Designing a minibinder for prophage pi2 protein 38

The target is prophage pi2 protein 38 from Eubacteriales: MTQIELCNQLKTIGYPVAYHHFTTSPDPPYIVYIRTTDDNISSDYKVHGKFKNYQVELYTVKKDLEAERKIEEILNTIDPEYKTFEEYIQSEQMYQVVYQIKVIERR

The starting minibinder is: NPPTIEEVARAFEEVVRELRAARGEMSYELIAATRMAQRGIRRLVKESKDPEERRRAREMAQELERVLDALQ

Here is the predicted structure of the unmutated complex.
């Protein structure tokens, strides 16, 4: 799966999606994703393919379980062992849900 | 609770330095630091009563935008 293919899958949810950041943030919900050098702990994974690691960030005004479900359905097809973290950002008055995934890069 | 312009500027300078040294390779820690710097800058733009602080914050926002765009 390429970076463009990941973006296209995230866009199927129907929220704005940006790589890295938005120059001007849209009204939530919105999604940001970014490639990372960190490795998810996956010591039991012995595939010869190359991996690229991403962080996917969901921003919502209120806790939004449906938005999370939509993202998680996509991520379960990509990396079912994804890590997730949640924070309420008081200064922005938004929830941030972070997903950390390892993606097999196709040749 | 609100960050000072000095705290925001220090965080901004550190993040820019780290982003340039990383040459586009983002750690989780660097991503988090970048997001925190962005939030501090935005808060100053929105909430500072000092027009000069707001101007400096907007300049930092523009420079951080340029650094991030150059690394994509």
């Amino acid at each position: 799966m390429t970076q463009i293919e990941l973006c296209n899958q995230l866009k199927t949810i129907g929220y704005p999606v940006a790589y890295h950041h938005f120059t001007t943030s849209p009204d939530p919900p919105y999604i940001v994703y970014i490639r990372t050098t960190d490795d998810n702990i996956s010591s039991d994974y012995k595939v010869h393919g190359k991996f690229k690691n991403y962080q996917v960030e969901l921003y919502t005004v209120k806790k939004d379980l449906e938005a999370e479900r939509k993202i998680e359905e996509i991520l379960n097809t990509i990396d079912p062992e994804y890590k997730t973290f949640e924070e309420y950002i008081q200064s922005e008055q938004m929830y941030q849900v972070v997903y950390q995934i390892k993606v097999i890069e196709r040749r | 609770n609100p960050p000072t312009i000095e705290e925001v500027a220090r965080a901004f300078e550190e993040v820019v330095r780290e982003l340039r040294a990383a040459r586009g390779e983002m750690s989780y820690e660097l991503i988090a630091a970048t997001r925190m710097a962005q939030r501090g800058i935005r808060r100053l733009v929105k909430e500072s009563k000092d027009p000069e602080e707001r101007r400096r914050a907007r300049e930092m926002a523009q420079e951080l935008e340029r650094v991030l765009d150059a690394l994509q």

Every structure and outcome here is a computer prediction, and none has been measured in a lab.

What does Arg39Gln do to a binder residue in helix 2 that rests against the target's Ile89? Predicted binding is weaker, so the start remains the running best. Glutamine still touches Ile89, which suggests that arginine's length or charge adds something.

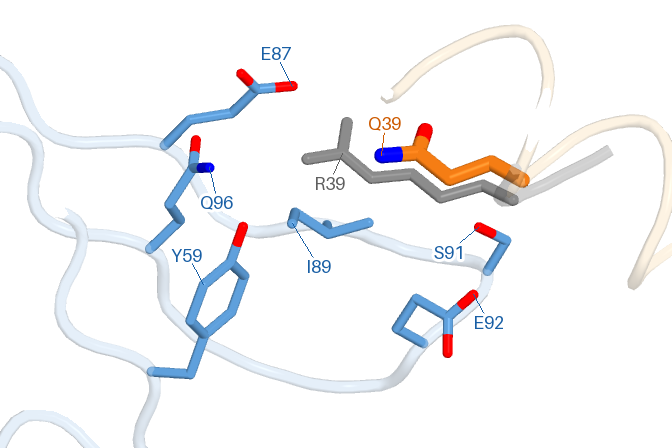
Arg39Gln, with the old side chain in gray, the new one in orange and target residues, including Ile89, in blue. These views use one predicted model apiece and draw its polar contacts as dashes; the text goes by what most predictions agree on, which may be fewer bonds.

What about Tyr28Val with Gln38Asn, where helix 2's Tyr28 lies against the target's Thr36, Gln55 and Gln100, and Gln38 grazes the target's His21? The pair is predicted to strengthen binding and is carried forward. Val28 keeps Thr36 and meets the target's Asp38, adding a backbone hydrogen bond, while Asn38 has no stable partner. The binder's Lys46 also gains a salt bridge to the target's Glu92. The smaller valine may let the helix settle closer, though neither edit is tested alone.

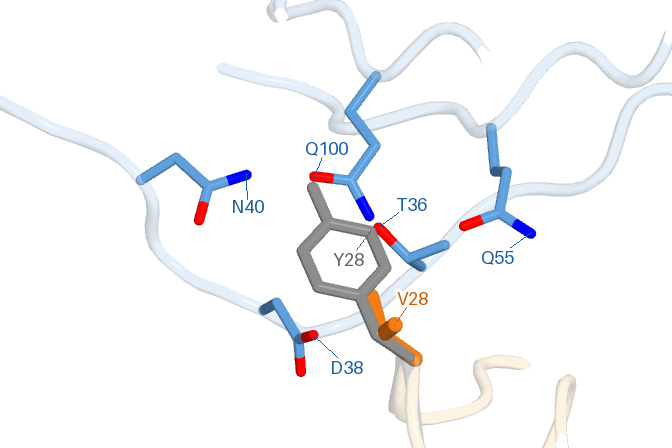
Tyr28Val beside the target's Thr36, Asp38, Gln55 and Gln100.

How does Arg39Phe fare, now that Arg39 touches the target's Ile89 and forms a salt bridge with its Glu87? Predicted binding is stronger, making this the running best. The ring gives up the salt bridge and nestles against the target's Ile89, Glu92 and Met94. This partly greasy patch probably suits a broad hydrophobic surface better than arginine or glutamine.

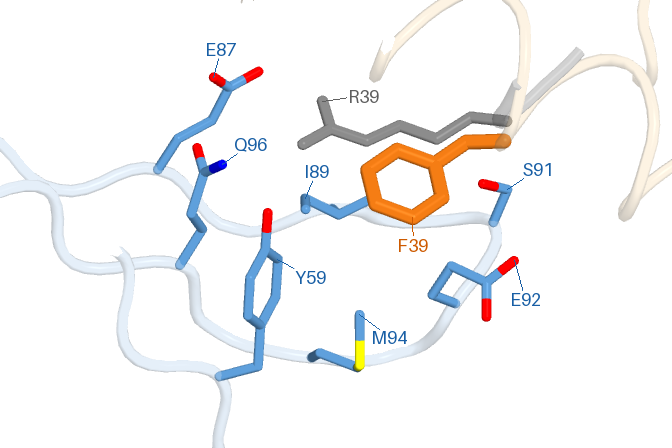
Arg39Phe among the target's Ile89, Glu92 and Met94.

What happens when Val28Arg, at the contact with the target's Asp38, joins Ala21Glu and Ala33Arg, at noncontacting sites in helices 1 and 2? Predicted binding is much weaker, and the edits are dropped. Arg28 trades Asp38 for the target's Gln100, the other two still find no partner, and the binder's Met26 leaves the target's Ile34. Bulk at position 28 may be unwelcome, as the tyrosine hints, but the edits cannot be separated.

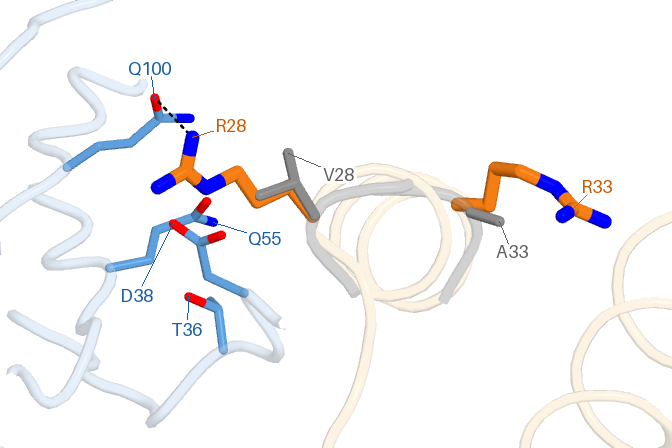
Val28Arg and Ala33Arg, with the target's Thr36, Asp38 and Gln100.

Does Glu65Gln matter in helix 3, where the glutamate hydrogen bonds to the target's His21 and Thr23? Predicted binding is about the same, and Glu65 stays. Glutamine keeps the His21 bond and still touches Thr23, so the charge seems dispensable.

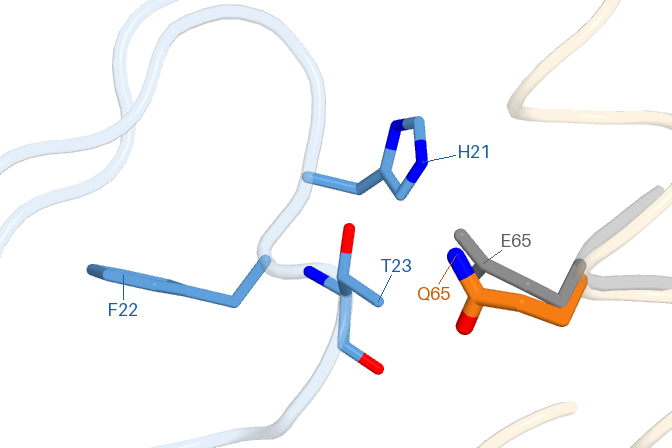
Glu65Gln beside the target's His21 and Thr23.

What does Leu68Arg do where helix 3 leans on the target's His20 and His21? It is predicted to weaken binding, so leucine stays. Arginine reaches both histidines, but the binder's Asp69 loses its hydrogen bond to His21. The long, charged side chain may disturb its neighbors.

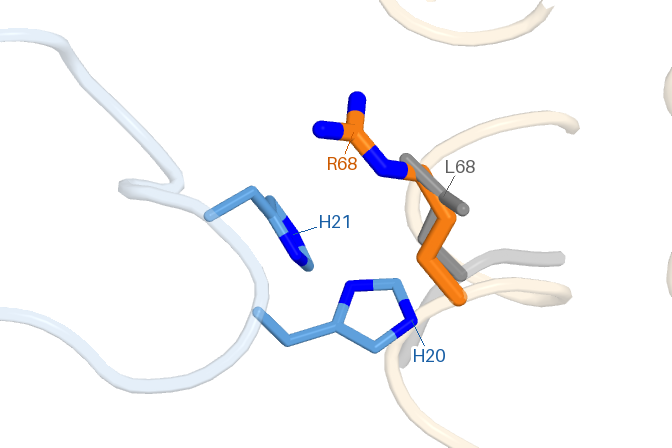
Leu68Arg against the target's His20 and His21.

How do Glu25Met, Ile31Met and Gln72Arg work together? In the running best, loop residue Glu25 touches the target's Thr37, helix 2's Ile31 meets its Ile34, and the terminal Gln72 contacts its His20 and His21. Predicted binding is far weaker, and none is kept. The binder cannot be placed reliably, so contacts offer no explanation.

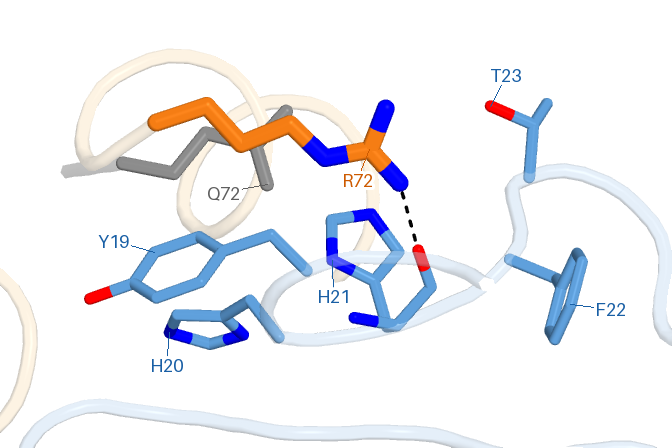
Gln72Arg near the target's His20 and His21.

What if Glu25Ala, at that Thr37 contact, comes with Arg35Ser? The binder's Arg35 reaches from helix 2 to form a salt bridge with the target's Glu57 and a hydrogen bond with its His20 backbone. The pair is predicted to weaken binding greatly and is discarded. No dependable arrangement of the complex emerges. Losing arginine's links is a plausible cause, though two residues change.

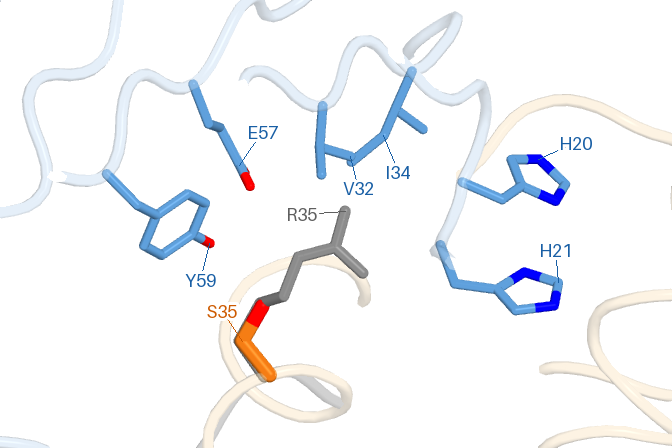
Arg35Ser with the target's His20 and Glu57.

What comes of Glu25Pro, Ile31Val and Lys46Arg? The first two sites touch the target's Thr37 and Ile34, while helix 2's Lys46 bonds to the target's Ser91 backbone and Glu92. Predicted binding is stronger, and all three enter the running best. Pro25 lies along the target's Arg35, Thr36 and Thr37, while Val31 and Arg46 keep their predecessors' partners. Proline may stiffen the loop against this strand, but the credit belongs to the set.

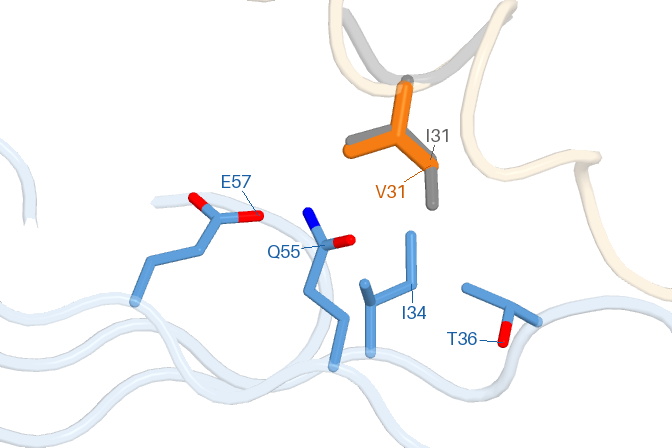
Ile31Val beside the target's Ile34 and Thr36.

What does Arg35Thr alone do to the binder's link with the target's His20 and Glu57? Predicted binding is much weaker, so arginine stays. Threonine loses both bonds and only brushes the target's Tyr59 and Gln96, presumably because it is short and uncharged.

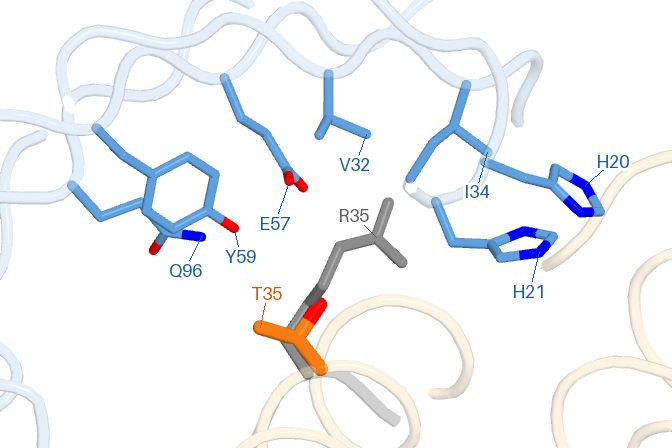
Arg35Thr among the target's His20, Glu57, Tyr59 and Gln96.

How does Arg35Ser, at the same link, fare alongside Met26Tyr, in a loop whose backbone hydrogen bonds to the target's Thr37 backbone? This design is predicted to bind far more weakly and is set aside. Tyr26 keeps that bond and adds contacts with the target's His20 and Ile34, but Ser35 merely skims its His21, and helix 3 loses contacts with both histidines. The added packing apparently cannot replace the arginine.

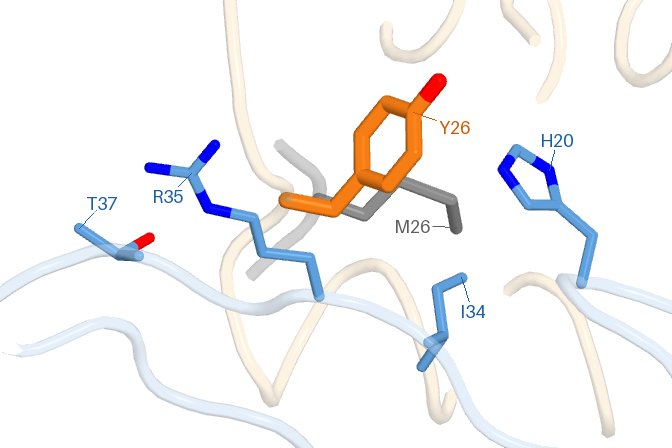
Met26Tyr near the target's His20, Ile34 and Thr37.

What about Met26Arg, at that backbone bond, with Arg42Ser and Arg46Leu in helix 2? Both original arginines form salt bridges with the target's Glu92, and Arg46 also bonds to its Ser91. Predicted binding is much weaker, and the running best stands. The binder's placement is uncertain, but removing both positive charges beside Glu92 is a likely contributor.

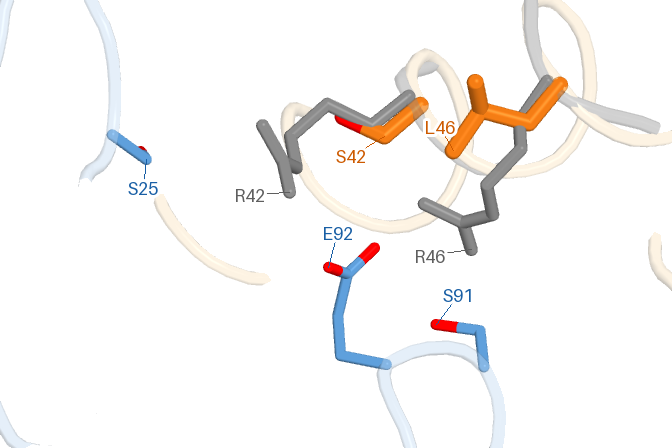
Arg46Leu and Arg42Ser, laid onto the earlier design's pose, with the target's Ser25, Ser91 and Glu92.

What follows from Met26Asn, again at the Thr37 bond, with Met36Arg, where helix 2 grazes the target's Glu87? The edits are predicted to weaken binding and are dropped. Asn26 preserves the backbone bond, Arg36 has no lasting contact, and the binder's Phe39 and Gln72 lose some packing. A small shift of the binder, caused by either edit, could explain this.

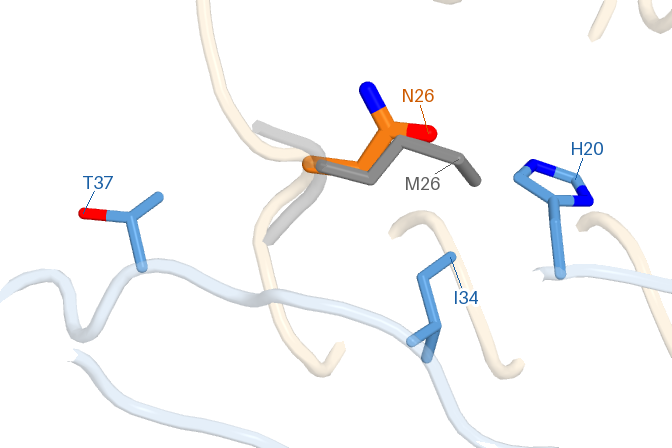
Met26Asn with the target's His20, Ile34 and Thr37.

What does Leu71Asn change at the end of helix 3, where leucine scarcely reaches the target's His20? Predicted binding is stronger, and the edit is kept. Asn71 hydrogen bonds to His20, although the binder's Gln72 loses its bond to the target's His21. A short polar side chain seems to suit this side of the histidine.

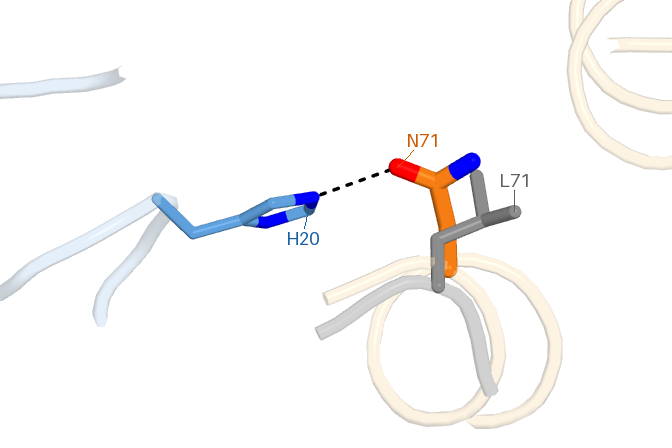
Leu71Asn beside the target's His20.

How does Arg35Met fare at the binder's link to the target's His20 and Glu57? Predicted binding is far weaker, and arginine remains. The complex has no trustworthy geometry, but the result suggests that length without charge or hydrogen bond donors is not enough.

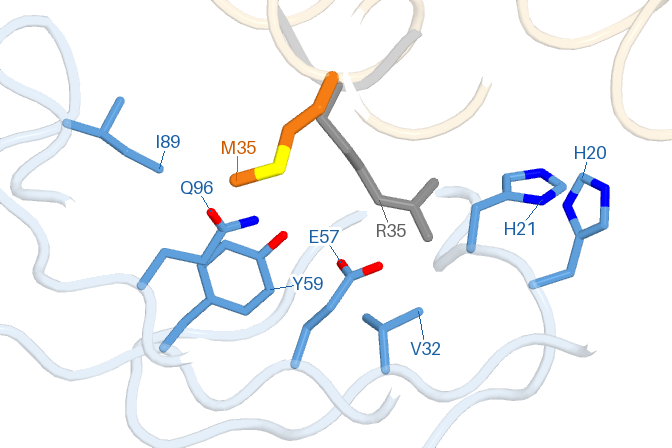
Arg35Met, laid onto the earlier design's pose, near the target's His20 and Glu57.

What about Glu47Arg, where helix 2 brushes the target's Ser91, with Leu68Gln, against the target's His20 and His21? Predicted binding is essentially unchanged, and neither is kept. Arg47 gains a bond to the Ser91 backbone as the binder's Arg46 loses its own, perhaps an even trade. Gln68 still touches both histidines.

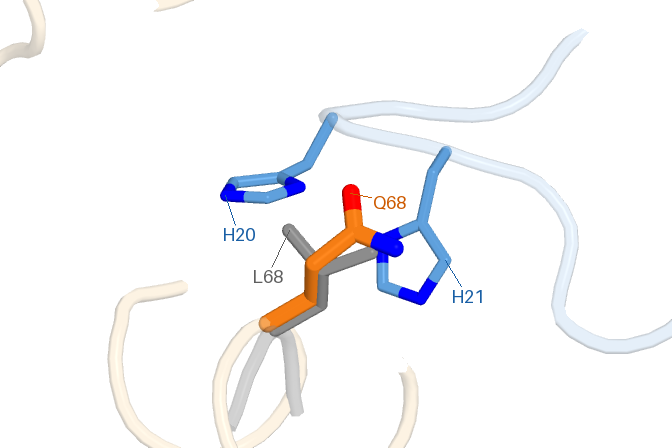
Leu68Gln against the target's His20 and His21.

What happens with Arg35Lys, at the link to the target's His20 and Glu57, plus Leu68Tyr and Gln72Arg, which both sit against its His20 and His21? Together they are predicted to weaken binding sharply and are rejected. Tyr68 and Arg72 still contact the histidines, while Lys35 keeps the salt bridge but loses the His20 backbone bond. The binder's Phe39 also slips off the target's Tyr59 and Met94. Lysine may be unable to span both partners, though the other edits could share the blame.

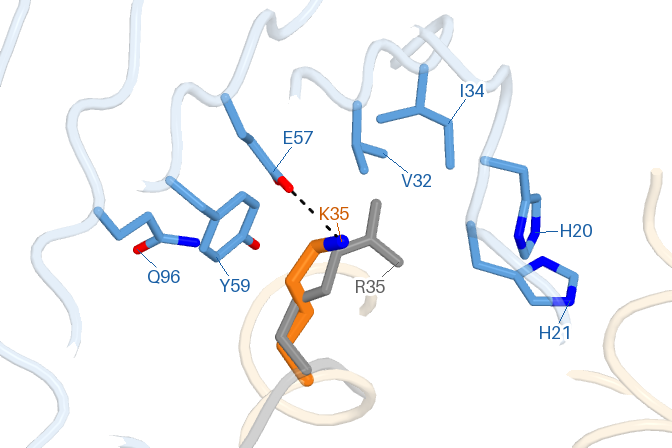
Arg35Lys with the target's His20 and Glu57.

The best design overall carries Glu25Pro, Tyr28Val, Ile31Val, Gln38Asn, Arg39Phe, Lys46Arg and Leu71Asn, and its predicted binding is much stronger than the start's: NPPTIEEVARAFEEVVRELRAARGPMSVELVAATRMANFGIRRLVRESKDPEERRRAREMAQELERVLDANQ

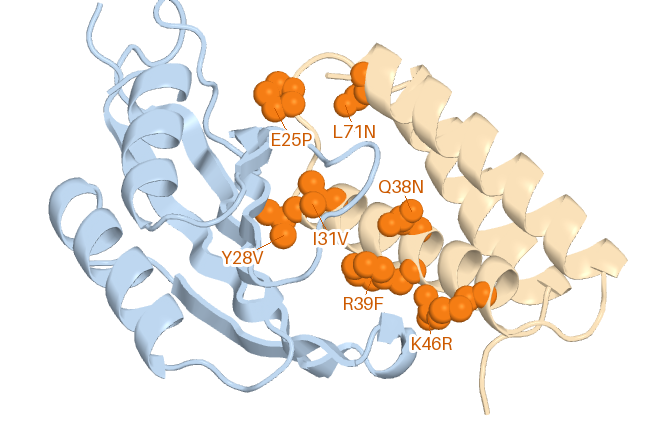
The final complex, with the target in pale blue, the binder in pale orange and side chains that differ from the start as orange spheres.

Above all, the predictions favor arginine at binder position 35, where it joins the target's Glu57 and His20 backbone. They also favor phenylalanine at 39 against the target's Tyr59, Ile89 and Met94, and asparagine at 71 to hydrogen bond with its His20. With less certainty, since these edits came in groups, they favor positive charges at 42 and 46 beside the target's Glu92, and compact residues at 25, 28 and 31 along its strand from Ile34 to Thr37, where binder position 26 supplies a backbone bond.

Facing the target's histidine loop, glutamine appears tolerated at binder positions 65 and 68. The predictions argue against any tested replacement for the binder's Arg35, against glutamine at 39 and arginine at 68, and more tentatively against a bulky side chain at 28.